A site that mixes exposed aromatic and aliphatic side chains with scattered lysines poses a double problem: a binder must cover nonpolar surface while compensating the charged and polar groups from which it displaces water. The target here is a YdhG-like domain-containing protein from Listeria, and the binder is an antibody Fv.

Target sequence: MVETVDQYIACLETEEQHKWTMTFVAFMRENYPDFEEKISYQIPTFKFGQQYIAFSNAKTHFSVHTLDFELVLEMKNRLPRAKFGKGCVKMKFEDDDAIPELFKFCREIVVRNQIGM

Starting design: VH: QVQLQQSGPRLVRPSQTLSLTCAISGDSISPNDRLWSWIRQSPSRGLEWLGRTGTEGILYNDYAVSVKSRITVNPDTSRNQFTLQLNSVTPEDTALYYCARSKFVKATSLRGYFAYWGQGTLVTVSS VL: QSALTQPASVSGSPGQSITISCTGTSSDLDEDDAVNWYQQHPDKAPKVLLYEDSKRASGVSSRFSGSKSGNTASLTISGLQAEDQADYHCSSLMDDDYEVFGGGTKLTVL

All structures and outcomes described here are model predictions, and none comes from experiment. Binder residues carry H: for the heavy chain or L: for the light chain, and target residues have no prefix. Numbering is sequential along each chain and follows no antibody scheme. Each step is made on the best design so far.

In step 1, H:Leu59Thr seems inconsequential for predicted binding. The leucine, in CDR-H2, rests against His65 and Leu67, whereas the smaller threonine only grazes Tyr52 and Leu67. A new hydrogen bond from H:Glu56 to Ser40 may offset the lost packing. The starting design is retained.

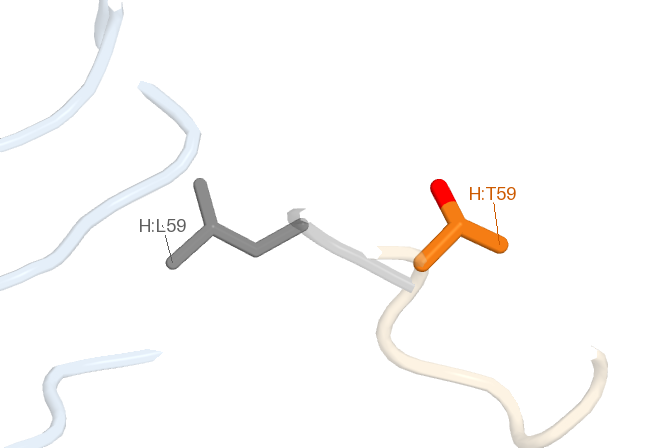
H:Leu59Thr with the old binder laid onto the new pose, the old side chain gray and the new orange; target residues, blue in other close-ups, are too distant to be drawn. Throughout, dashed lines are the polar contacts of just the one model drawn; a bond that most other predictions lack is treated as absent in the text.

Step 2, L:Asp96Glu, can be called neutral for modelled binding. The CDR-L3 aspartate lies at the fringe of His61, Ser63 and Lys90, and the longer glutamate reaches Ser63 with a hydrogen bond. That bond may merely replace one to water, and the substitution is not kept.

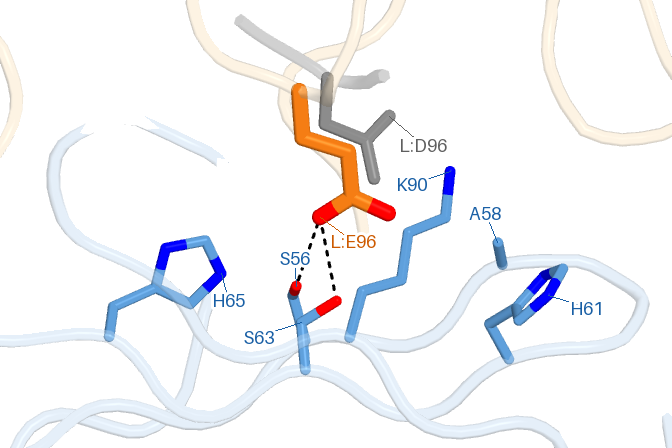
L:Asp96Glu with target His61, Ser63, His65 and Lys90.

Benchmarked against the starting design, the L:Asp95Trp variant of step 3 ranks about equally for predicted binding and is set aside. This CDR-L3 position trades a marginal contact with Lys90 for equally marginal ones with Phe84, Gly85 and Cys88, so the indole apparently finds little to bury against. H:Glu56 gains a hydrogen bond to Ser40, while L:Asp97 loses its packing against Gly85.

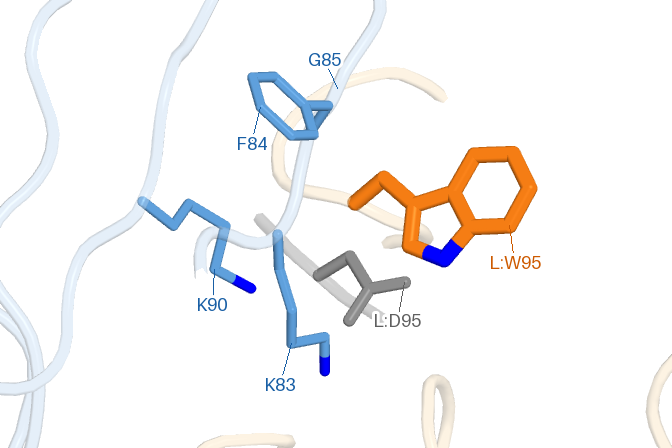
L:Asp95Trp with target Lys83, Phe84, Gly85 and Lys90.

In step 4, the sequence containing H:Asp33Val is predicted to bind more loosely and is dropped. The CDR-H1 aspartate only brushes Tyr41, and the valine settles against Met1 instead. H:Thr108 gains contact with Leu12, but L:Asp32 no longer packs against Thr60. These small exchanges do not clearly explain the decline.

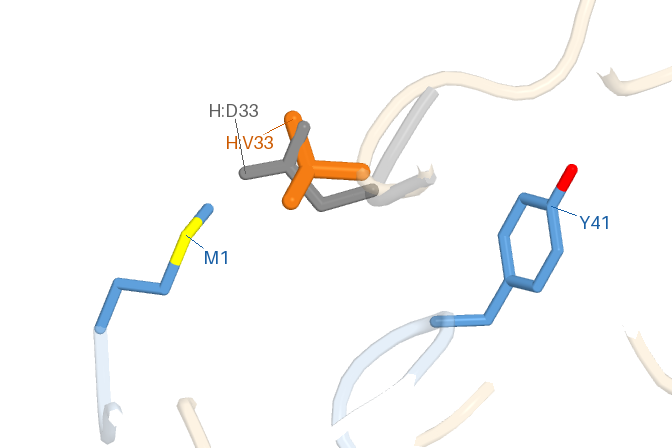
H:Asp33Val with target Met1 and Tyr41.

The step 5 variant, H:Thr55Ser + H:Leu59Gln, is expected to bind about as tightly as the best design so far. Serine preserves the backbone hydrogen bond to Tyr41, which needs no threonine methyl group. Glutamine lies against Tyr52 in place of the leucine's His65 and Leu67, apparently an even trade. Neither CDR-H2 substitution is kept.

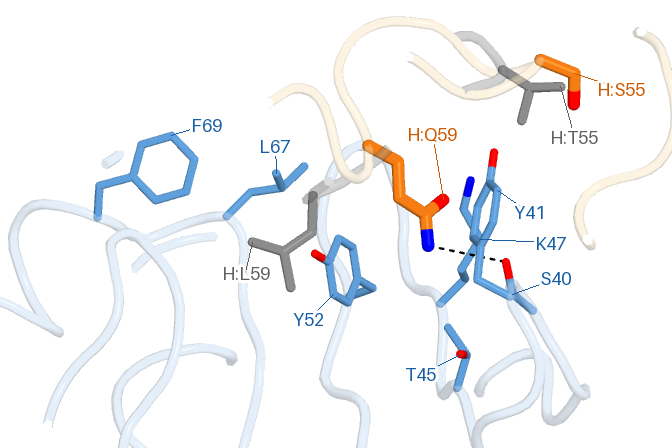
H:Thr55Ser + H:Leu59Gln with target Ser40, Tyr41, Tyr52 and Leu67.

In step 6, H:Tyr60Phe + H:Thr108Pro appears to make little difference to computed binding, and the starting design stays. Without its hydroxyl, the CDR-H2 ring moves from Tyr41 to His65. In CDR-H3, proline keeps the threonine's contact with Tyr8, adds a backbone hydrogen bond to it and reaches Leu12. Other gains include a hydrogen bond from H:Glu56 to Tyr52, but H:Lys106 loses its salt bridge with Glu13, and both it and H:Ser109 lose backbone hydrogen bonds to Gln42.

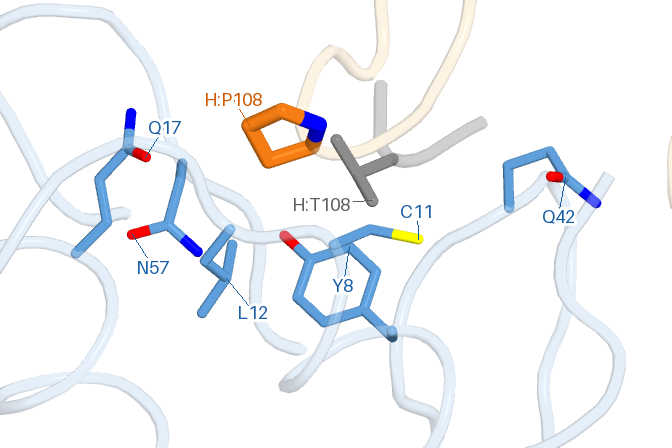
H:Thr108Pro with target Tyr8, Leu12, Gln42 and Asn57.

Step 7, H:Thr108Pro alone, counts as a winner for predicted binding by a large margin and becomes the best design so far. Where threonine simply leaned on Tyr8, proline lies against Leu12, Glu13 and Asn57, and its backbone hydrogen-bonds to Tyr8 and to the Asn57 main chain. The ring restricts backbone rotation and may hold CDR-H3 in a shape suited to this surface. Comparison with step 6 suggests that H:Tyr60Phe cancels the benefit there.

The interface also rearranges farther away. H:Asp33 now packs against Tyr41 and bonds to its backbone, and H:Glu56 forms a salt bridge with Lys47. H:Asn32 and H:Thr55 give up their hydrogen bonds to Tyr41, and H:Phe104 leaves Gln42.

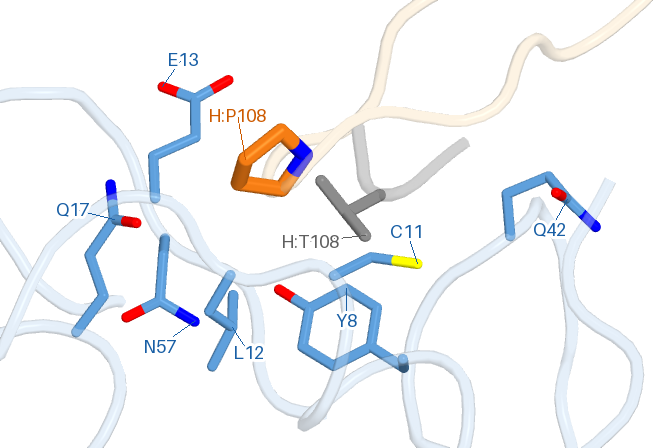
H:Thr108Pro with target Tyr8, Leu12, Glu13 and Asn57.

Compared with this proline-bearing design, the L:Asp97Glu variant of step 8 ranks lower for modelled binding. The CDR-L3 aspartate hardly reaches Lys86, whereas glutamate bonds to its backbone and covers Gly85. However, H:Lys106 loses Val2 and Cys11, and H:Pro108 loses Glu13. These losses may outweigh both the local gain and new CDR-H3 packing against Tyr8 and Ser56.

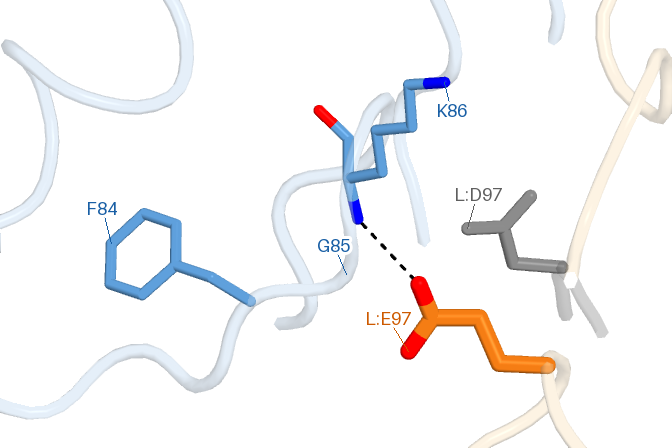
L:Asp97Glu with target Phe84, Gly85 and Lys86.

In step 9, the sequence containing H:Lys106His + L:Asp30Glu is computed to bind more loosely. Histidine retains Val2 and Cys11 but lacks the lysine's contact with Met1. In CDR-L1, glutamate turns a faint contact with Lys83 into a salt bridge, and L:Glu31 pairs with Lys59. The added ion pairs apparently fail to repay what is lost, as L:Glu31 leaves Thr60, L:Asp32 loses its bond to the Lys59 backbone and H:Leu110 leaves Ile43. Neither substitution can be blamed individually.

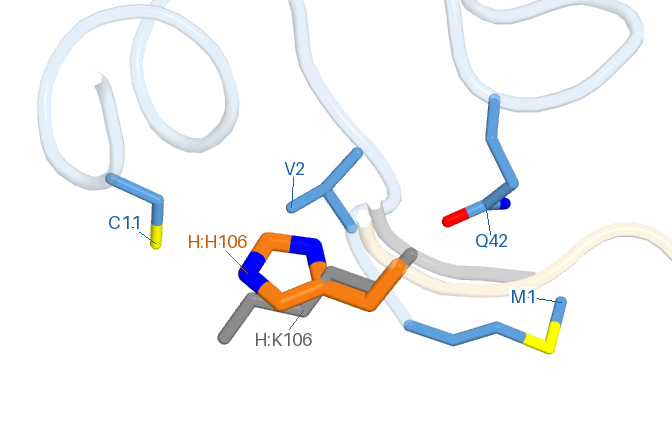
H:Lys106His with target Met1, Val2, Cys11 and Gln42.

In step 10, L:Asp95Trp, now placed alongside H:Pro108, seems strongly unfavorable to predicted binding. In this background the aspartate packs against Gly85 and forms a salt bridge with Lys90. Tryptophan lies against Lys83 and Lys90 but cannot replace the charge. H:Asp33 also loses its hold on Tyr41, and H:Glu56 its bridge to Lys47. The same substitution is probably tolerated in step 3 because those interactions have yet to form.

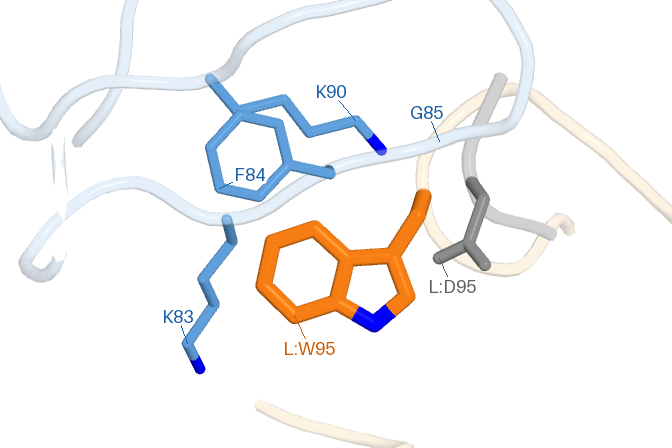
L:Asp95Trp with target Lys83, Phe84, Gly85 and Lys90.

Step 11, L:Glu31Asp, can be called a loss for modelled binding. The CDR-L1 glutamate rests on Thr60, while aspartate only skims Lys59. With no other contact changing, the extra methylene of glutamate appears to supply useful reach at the same charge.

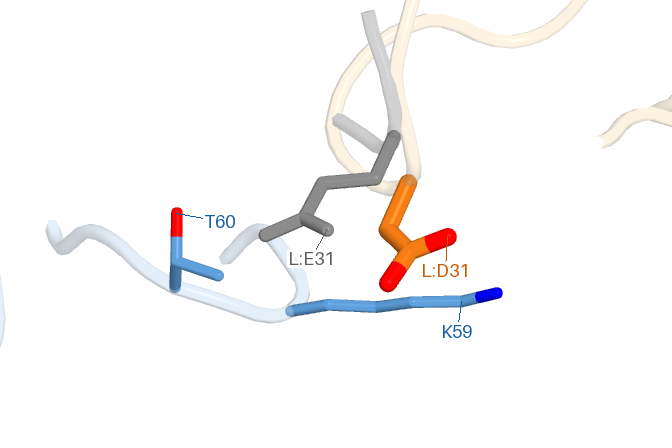
L:Glu31Asp with target Lys59 and Thr60.

Set against the best design so far, the H:Phe104Thr + L:Asp30Ser variant of step 12 ranks far lower for predicted binding. In CDR-H3, threonine still meets Tyr41, as the phenyl ring does, and adds Gln42. Serine loses the aspartate's slight contact with Lys83 and finds no lasting partner. H:Asn32 bonds to the backbone of Ile39 and Tyr41, but H:Asp33 releases Tyr41 and H:Glu56 releases Lys47. This shift resembles step 10 and may explain the cost, although either substitution could cause it.

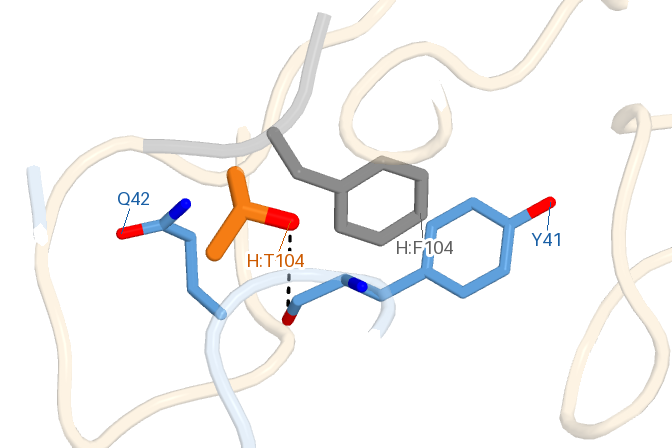
H:Phe104Thr with target Tyr41 and Gln42.

In step 13, the sequence containing H:Gly54Ala + H:Glu56Asp is expected to bind much more loosely. Alanine gives CDR-H2 a contact with Tyr41 that glycine lacks. The glutamate, however, bridges Lys38 and Lys47 and lies against Tyr52, whereas the shorter aspartate bonds to Ser40 and rests on Tyr41. H:Gly57 also loses its backbone hydrogen bond to Tyr52, and H:Asp33 again leaves Tyr41. The missing salt bridges are a plausible cause, though neither substitution is tested alone.

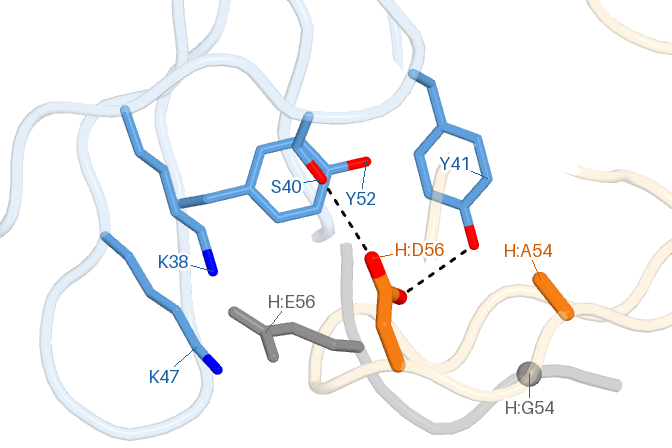
H:Gly54Ala + H:Glu56Asp with target Lys38, Ser40, Tyr41, Lys47 and Tyr52.

The step 14 variant, H:Asn32Asp, is predicted to bind far more tightly than the step 7 design, which it replaces as the best design so far. The CDR-H1 asparagine has no stable partner in that design, while the similarly sized aspartate forms a salt bridge with Lys38, adding complementary charge without bulk. Elsewhere, L:Asp96 takes over the Lys90 salt bridge from L:Asp95, H:Tyr60 meets Leu67 and L:Asp97 meets Lys86, while H:Glu56 stops packing against Tyr52.

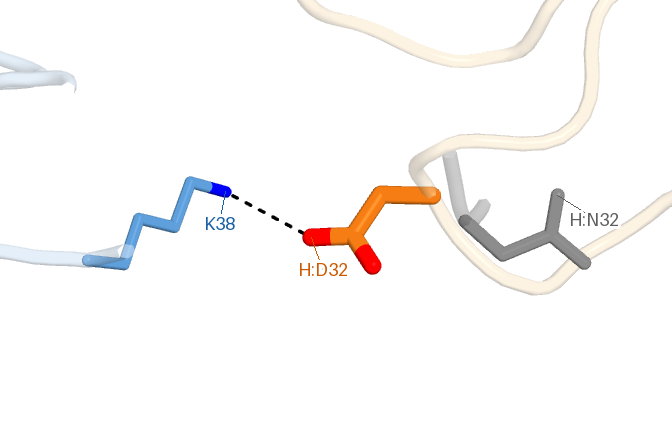
H:Asn32Asp with target Lys38.

In step 15, H:Asp33Asn appears strongly unfavorable to computed binding and is discarded. The amide keeps the hydrogen bond to the Tyr41 backbone but loses the aspartate's bond to Ser40 and its packing against both residues. H:Pro108 also loses packing against Leu12 and Asn57, and H:Tyr60 against Leu67. Together with the valine of step 4, this suggests a preference for a carboxylate that similar shape alone cannot satisfy.

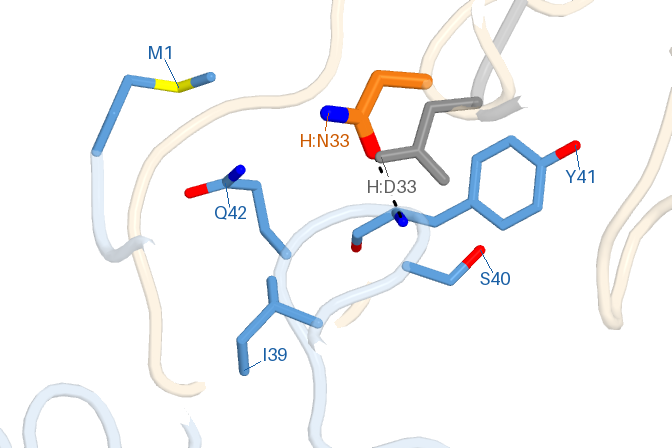
H:Asp33Asn with target Ile39, Ser40, Tyr41 and Gln42.

Step 16, H:Ile58Phe + H:Leu110Ile, counts as a winner for predicted binding, and both substitutions are kept. The CDR-H2 isoleucine touches Tyr41, Tyr52, Ala54 and His65. Phenylalanine retains these, extends to Ile43, Thr45 and Leu67, and adds a backbone hydrogen bond to Tyr41, as does its neighbor H:Leu59. In CDR-H3, H:Ile110 adds Tyr41 to the leucine's contact with Ile43. Fuller coverage of this largely nonpolar patch probably outweighs the loss of the H:Asp33 bond to Ser40, the H:Glu56 backbone bond to Tyr41 and the H:Tyr60 contact with Leu67. The credit cannot be divided between the substitutions.

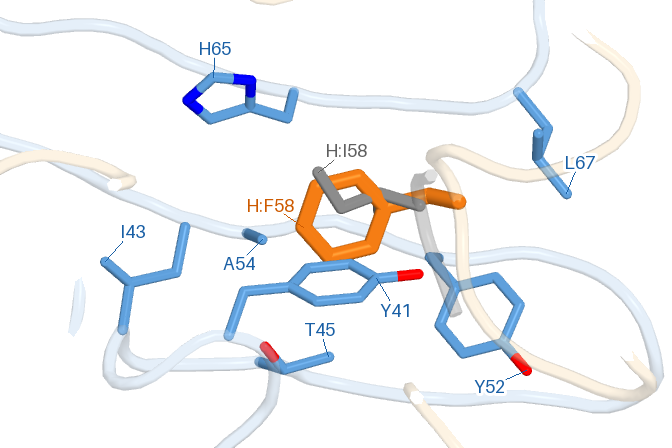
H:Ile58Phe with target Tyr41, Ile43, Thr45, Tyr52, Ala54, His65 and Leu67.

The best design overall carries H:Asn32Asp + H:Ile58Phe + H:Thr108Pro + H:Leu110Ile. It ranks far above the start for predicted binding, and its interface is modelled with confidence.

Final design: VH: QVQLQQSGPRLVRPSQTLSLTCAISGDSISPDDRLWSWIRQSPSRGLEWLGRTGTEGFLYNDYAVSVKSRITVNPDTSRNQFTLQLNSVTPEDTALYYCARSKFVKAPSIRGYFAYWGQGTLVTVSS VL: QSALTQPASVSGSPGQSITISCTGTSSDLDEDDAVNWYQQHPDKAPKVLLYEDSKRASGVSSRFSGSKSGNTASLTISGLQAEDQADYHCSSLMDDDYEVFGGGTKLTVL

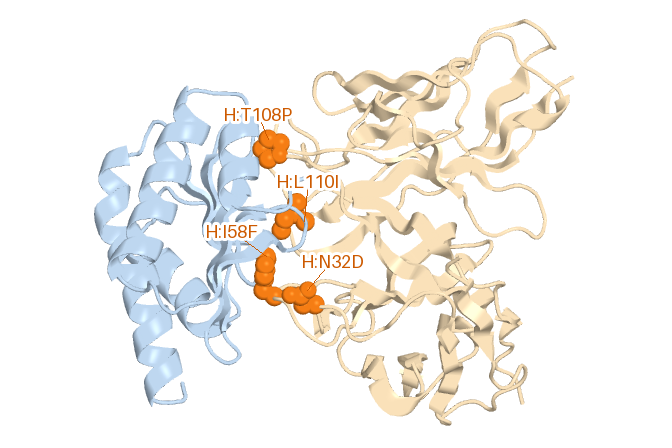
The whole final complex, with the target pale blue, the binder pale orange and side chains that differ from the start as orange spheres.

For this target, the predictions favor nonpolar packing around Tyr41 and Ile43, supplied by H:Phe58 and H:Ile110, with H:Leu35 and H:Phe104 also against the tyrosine. They favor proline at H:108, where the CDR-H3 backbone meets Tyr8 and Asn57, with tyrosine retained at H:60. They also favor carboxylates that reach the surrounding lysines: H:Asp32 to Lys38, H:Glu56 to Lys38 and Lys47 despite nearby Glu36, framework H:Asp62 to Lys86, and L:Asp96 to Lys90. Aspartates engage the target backbone as well, H:Asp33 at Tyr41 and L:Asp32 at Lys59 and Thr60. Position H:59 appears permissive, at least in the starting design.

The predictions disfavor removing the charge at H:33, shortening L:Glu31, lengthening L:Asp97, and placing tryptophan at L:95 once the proline is present. They also disfavor the paired substitutions that replace H:Glu56, H:Phe104 or H:Lys106. In these models, a new local contact does not pay when it comes at the cost of parting H:Asp33 from Tyr41 and H:Glu56 from Lys47.